The target is the bacterial 50S ribosomal protein L19.

Target sequence: MSLKFTHKDIEFNIGETVKVQYKIKEKDKERLQAFDGIIMAITGRGDNLTFLVVKKATDGISVERIFPVNSPWIDSIKKIRSPKHKVRRSKLYFLRKERARSL

Starting binder sequence: GIVTFYIDGITTRFYYNGNKEKLFQAIIEEFPDPEELEKVLEQLKEQDPELAEEFKEFLEKYRKRS

A model of the two together, with the target as the first chain:
């Protein structure tokens, strides 16, 4: 169970708010789409390492995405915010709740 | 409720509190490519056929507005 991962020599930790830009196909070209959220879990090992990001969408909707760390469709990952409180848990599933405390 | 999609190696999961219209809006925002939306509809049919039909109707109305 991992508390952190590295992508392009940058370290990312559970509880950090990140912007993940990933590639999507659109007819004759690729476009970037962003997914902004909190890293909630890091699972797997080596080439199978994945991280789970959660965001709050429209009222009452919570969206999670699981990205393979080494996915060729990830263009970049940018840190937006570090957590206010030290994160000691390897999984932050309570963030699925509508009124979860902020990190 | 929960719906889950696996597209291009990425798993996307939506948690909604019964508000189907807001769920459908969120799905369209997360899957802007029509090819992805076809896969989403097929996967939704396997999870919740009634919801999938409602989503199909929503998409038809949404496209007519554009």
């Amino acid at each position: 169970m991992s508390l952190k991962f590295t992508h392009k020599d940058i370290e990312f930790n559970i509880g950090e708010t990140v912007k993940v830009q990933y590639k999507i196909k659109e007819k004759d070209k690729e476009r970037l789409q962003a997914f902004d959220g909190i890293i909630m879990a890091i699972t797997g090992r080596g080439d199978n390492l994945t991280f789970l990001v959660v965001k709050k969408a429209t009222d009452g909707i919570s969206v999670e995405r699981i990205f393979p760390v080494n996915s060729p469709w990830i263009d970049s990952i940018k840190k937006i915010r570090s957590p206010k409180h030290k994160v000691r848990r390897s999984k932050l599933y309570f963030l699925r709740k509508e009124r979860a405390r902020s990190l | 409720g929960i719906v889950t999609f696996y597209i291009d190696g990425i798993t996307t999961r939506f948690y909604y509190n019964g508000n189907k219209e807001k769920l459908f809006q969120a799905i369209i925002e997360e899957f802007p490519d029509p090819e992805e939306l076809e896969k989403v509809l097929e996967q939704l049919k396997e999870q919740d056929p009634e919801l999938a039909e409602e989503f199909k109707e929503f998409l038809e109305k949404y496209r007519k507005r554009s």

All structures and outcomes described here are predictions from a model, and none has been checked by experiment.

The first step, Y15R+E36Q+R65H, ranks higher than the starting design and is carried forward. Position 15 lies on the binder's second strand, which pairs with a strand of the target. Tyrosine there rests against target S62, E64 and R96 and hydrogen-bonds to R96. Arginine keeps the backbone hydrogen bond to S62 and forms a salt bridge with E64, which may outweigh its proximity to the positive R96. Binder Q36 also settles against target I24, while binder position 65 stays off the interface. The share due to each change is unknown.

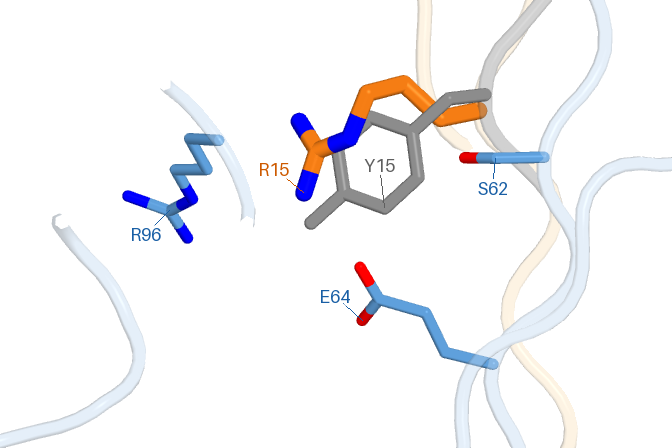
Y15R beside target S62, E64 and R96, with the old side chain in gray, the new one in orange and target residues in blue. Dashes in these pictures mark polar contacts in a single prediction; a bond that most other predictions lack is treated as absent in the text.

L23M+F31M+P32L+E35I ranks lower than the best design so far. The binder's loop residue P32 lies against target Q33, a contact that leucine does not hold, and position 35 shifts from target K27 to E26. Both methionines remain peripheral, like the residues they replace. Losing the proline may loosen the loop as well as its contact.

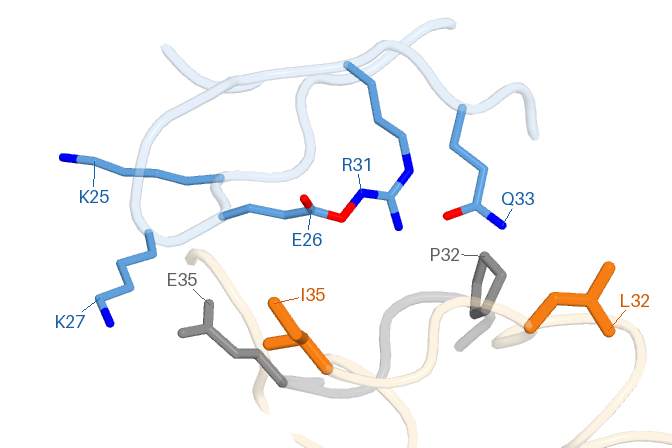
E35I and P32L with target K25, E26, K27, R31 and Q33.

T12R+F14R+R15L+F31Y is predicted to be severely damaging, and the binder can no longer be placed reliably. Three changes fall on the pairing strand, where T12 had hydrogen-bonded to target R65, F14 had covered target V63, and R15 had paired with target E64. Putting positive charges opposite an arginine and a valine while removing one opposite a glutamate plausibly spoils the match.

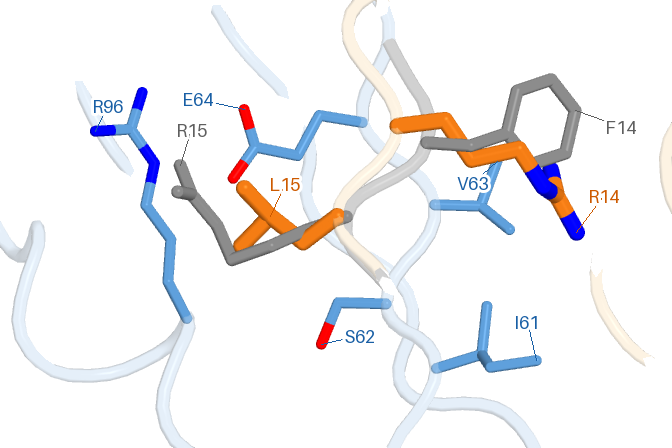
R15L and F14R with target I61, S62, V63, E64 and R96.

G9K+I10A+E29D is predicted to be tolerated, though with no gain it is not adopted. Binder I10 contacts target Y22, R65 and F67, whereas alanine reaches only R65. The lysine in the preceding loop lies against target W73, perhaps compensating, and position 29 goes from a marginal contact to none.

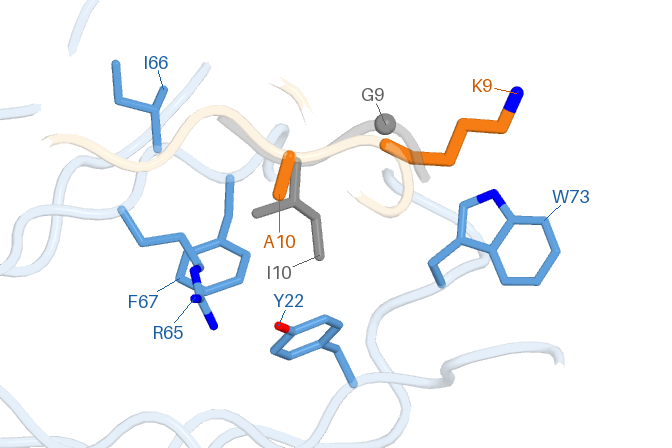
I10A and G9K with target Y22, R65, I66, F67 and W73.

For T12L+Y16K+K22L, the predicted effect is strongly negative. Leucine at binder position 12 still meets target R65 but cannot supply threonine's hydrogen bond. Positions 16 and 22 both lose target I61, although L22 stays beside D59. The missing hydrogen bond and the uncovered hydrophobic side chain may both contribute.

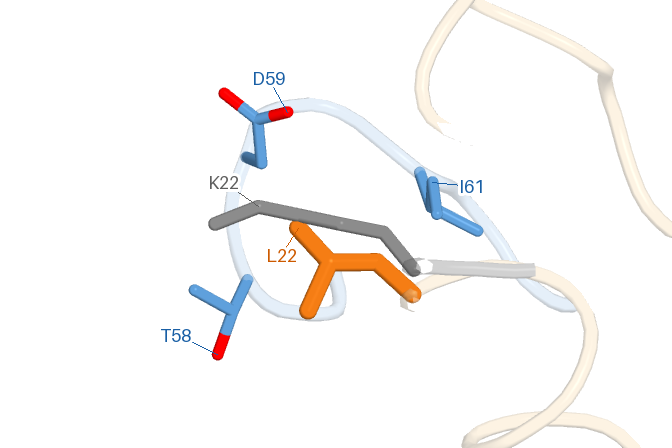
K22L with target T58, D59 and I61.

Y16M+N19R+K22F ranks lower. Methionine preserves the binder's contact from position 16 to target I61, F22 retains D59 but not I61, and R19 makes no lasting contact. These modest differences do not clearly account for the decline.

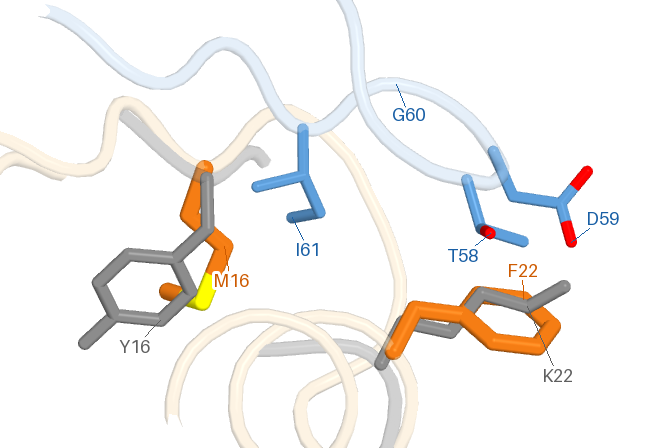
K22F and Y16M with target T58, D59, G60 and I61.

R13P+R15T+E35D ranks far lower and yields no dependable binding geometry. Binder R13 and R15 had made backbone hydrogen bonds to target E64 and S62, respectively, and both had formed salt bridges with E64. Neither replacement is charged, and proline lacks a backbone NH, so the strand pairing is probably disrupted. What becomes of position 35, previously against target K27, is uncertain.

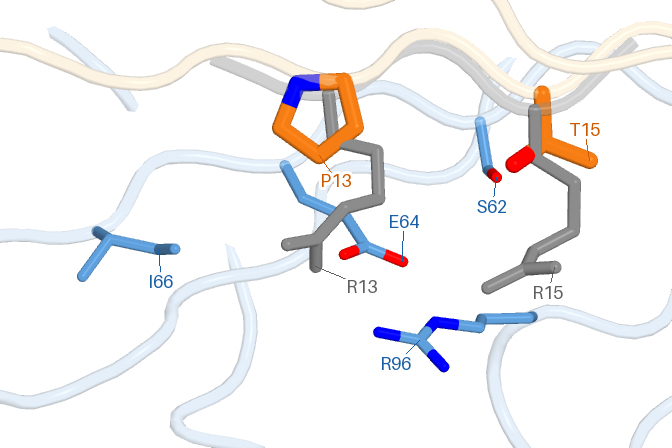
R13P and R15T with target S62, E64, I66 and R96.

The predicted effect of Y6P+T11P+N17D+E35Y is negative, yet the contacts hardly differ. Binder P11 keeps threonine's backbone hydrogen bond and packing with target I66, Y35 stays on target K27, and D17 only grazes target G60. Position 6 is away from the target, but proline within the binder's first strand could disturb its own fold.

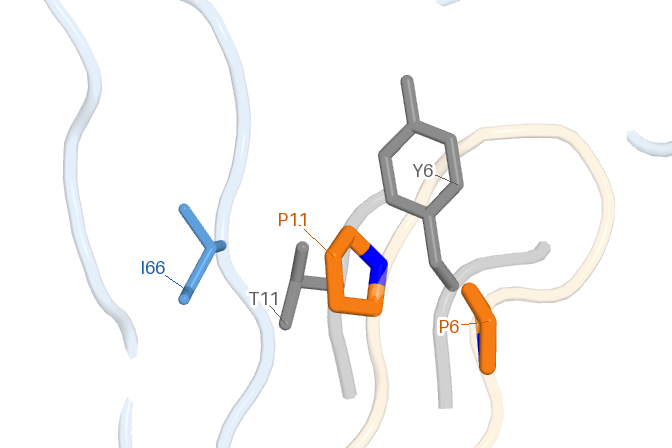
T11P and Y6P with target I66.

D8E+E30Q+F31Y is predicted to be damaging. Binder E30, on the first helix, forms salt bridges with target K55 and R65. Neutral glutamine loses both and lies against target F35 instead of V63. Position 8 also leaves target W73 for I24, while position 31 remains marginal. The loss of an acid between two basic residues is a likely cause, though it is not isolated.

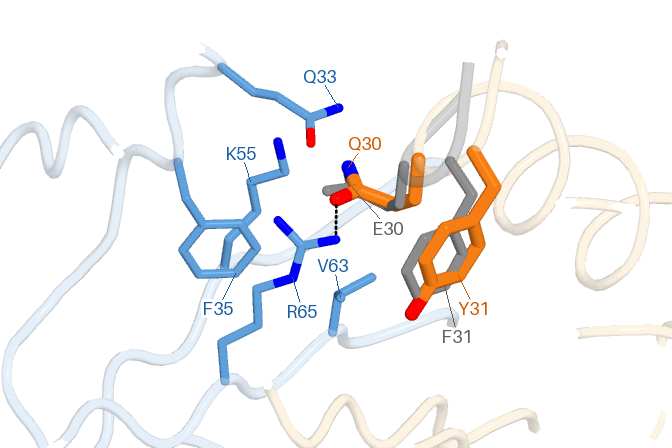
E30Q and F31Y with target Q33, F35, K55, V63 and R65.

With F14R+E30Q+E35F the design ranks much lower, and no credible placement emerges. The binder again gives up the charge that paired with target K55 and R65, and again puts arginine where F14 covered target V63. Position 35, formerly against target K27, changes too. Both designs containing F14R lose a defined interface, suggesting that this site needs a nonpolar partner.

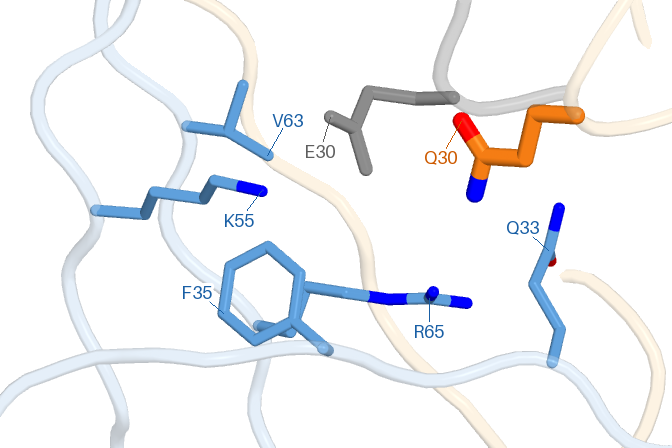
E30Q with target Q33, F35, K55, V63 and R65.

A26V+D33Y+E35Y+E46H is predicted to be advantageous and becomes the best design so far. On the binder's first helix, valine rests on target A57 and I61, which alanine scarcely reached. Y33 lies against target I24 and R31, where aspartate had only brushed K25 and E26, and Y35 moves from target K27 to K25 and E26. H46 is off the interface, while binder Q36 gains a hydrogen bond to target Q33. Broader nonpolar contact probably helps, since tyrosine rings can cover both hydrophobic residues and the carbon stems of charged ones.

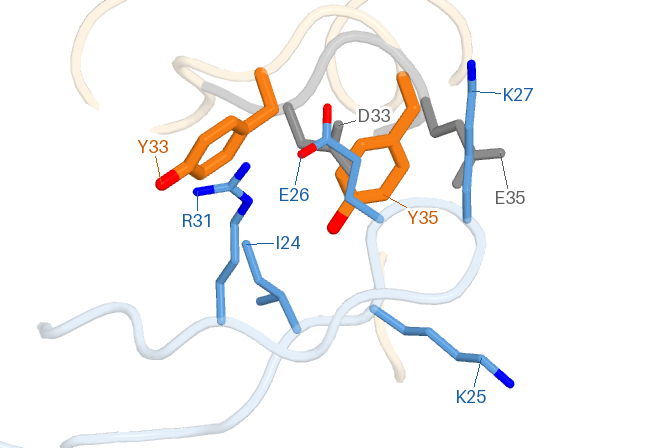
D33Y and E35Y with target I24, K25, E26, K27 and R31.

T12R+R13K+F31Y+Q36F ranks lower. Binder R12 replaces a hydrogen bond to target R65 with a likely repulsion, and K13 keeps the backbone bond to target E64 without the salt bridge. F36 trades the hydrogen bond to target Q33 for contact with I24. Y31 gains a hydrogen bond to target R65, apparently too little to offset the rest.

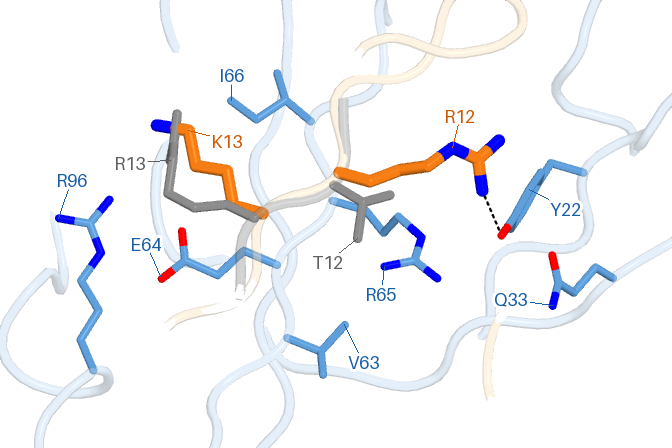
R13K and T12R with target Y22, Q33, V63, E64, R65, I66 and R96.

The predicted effect of D8N+R13H+F14W+L23Y is strongly negative. Binder W14 fails to keep phenylalanine's contact with target V63, H13 loses the salt bridge to target E64, and R15 loses its backbone bond to target S62. New contacts from N8 to target W73 and from Y23 to target I61 do not rescue the design. Tryptophan may be too bulky to let the strands lie together.

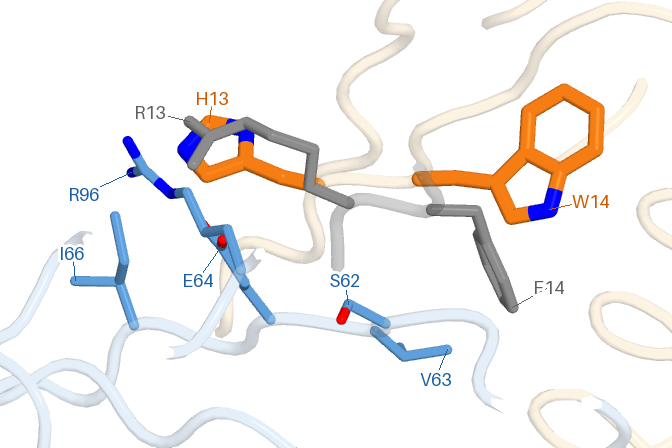
R13H and F14W with target S62, V63, E64, I66 and R96.

T11P+K22A+Y62W ranks higher and is retained. Binder P11 preserves the packing and backbone hydrogen bond with target I66, presumably through its carbonyl. A22 stays against target D59 without lysine's salt bridge, and binder W62 is off the interface. Binder E30 gains packing with target K55, but R13 loses its salt bridge to target E64. The contacts leave the gain unexplained. Like E35Y, T11P has now appeared in both a higher- and a lower-ranking design, a caution against judging one change by its group.

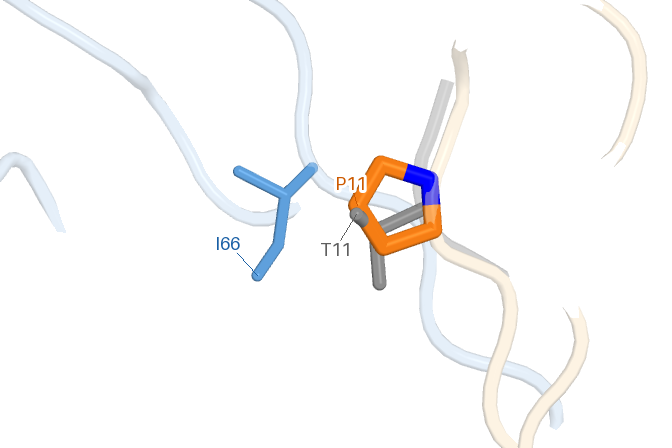
T11P with target I66.

I10F+N19R+V26D+F31N is predicted to be damaging, despite added contacts. Binder F10 extends to target P68 and W73, and R19 bonds to the backbone of target D59 and pairs with E98. However, D26 withdraws from target A57 and I61, N31 loses its faint contacts, and binder E30 loses target V63 and its backbone bonds to Q33 and R65. A charge facing that nonpolar patch may unseat the first helix.

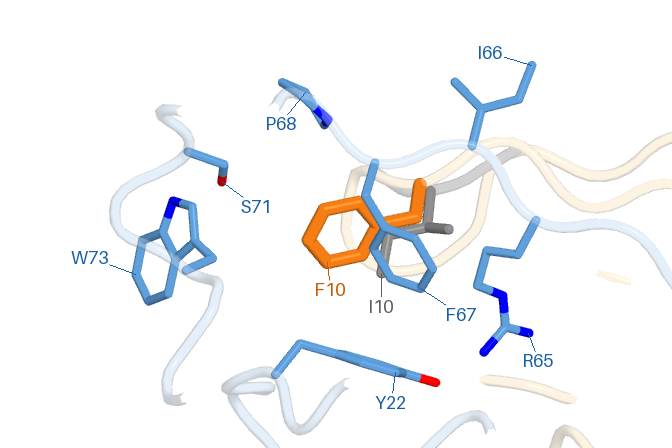
I10F with target Y22, R65, I66, F67, P68, S71 and W73.

Y6N+Q25N+E29R is predicted to be tolerated, with no real gain, and is not kept. None of these binder positions holds a lasting contact with the target before or after, which probably explains why even a charge reversal matters so little.

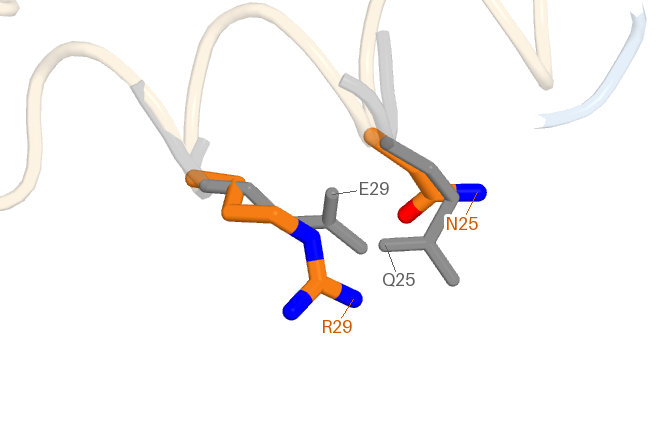
E29R and Q25N, with no target residue near enough to be drawn.

The best design overall therefore combines Y15R+E36Q+R65H, A26V+D33Y+E35Y+E46H and T11P+K22A+Y62W. It ranks far higher than the starting design, and its interface is predicted with confidence.

Final binder sequence: GIVTFYIDGIPTRFRYNGNKEALFQVIIEEFPYPYQLEKVLEQLKHQDPELAEEFKEFLEKWRKHS

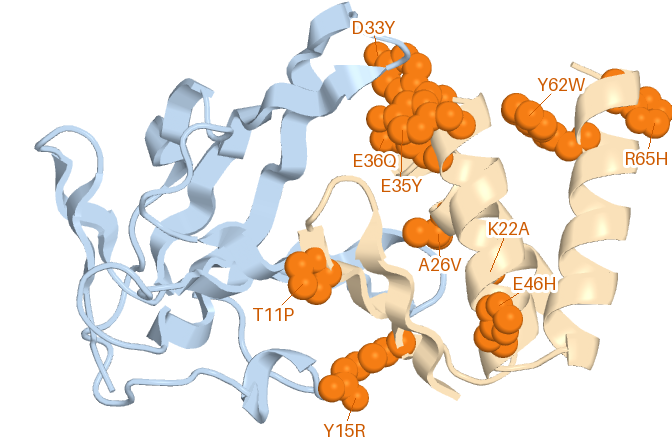
The final complex, with the target in pale blue, the binder in pale orange and side chains that differ from the start as orange spheres.

For this target, the predictions favor a binder strand whose positions 11, 13 and 15 make backbone hydrogen bonds to target I66, E64 and S62. Along it, they favor a small hydrogen-bonding residue at 12 for target R65, phenylalanine at 14 over V63, and arginine at 15 for E64. Isoleucine at 10 covers target Y22 and F67, though it appears less essential. Beside the strand, the preferred binder has a compact hydrophobic residue at 26 against target A57 and I61, and glutamate at 30 between target K55 and R65. Tyrosines at 33 and 35 extend the interface over target I24, E26 and R31, and glutamine at 36 bonds to target Q33.

The predictions disfavor arginine or leucine at binder position 12, proline at 13, arginine or tryptophan at 14, an acid at 26 and loss of the charge at 30. Because every step combines several changes, each of these preferences remains an inference.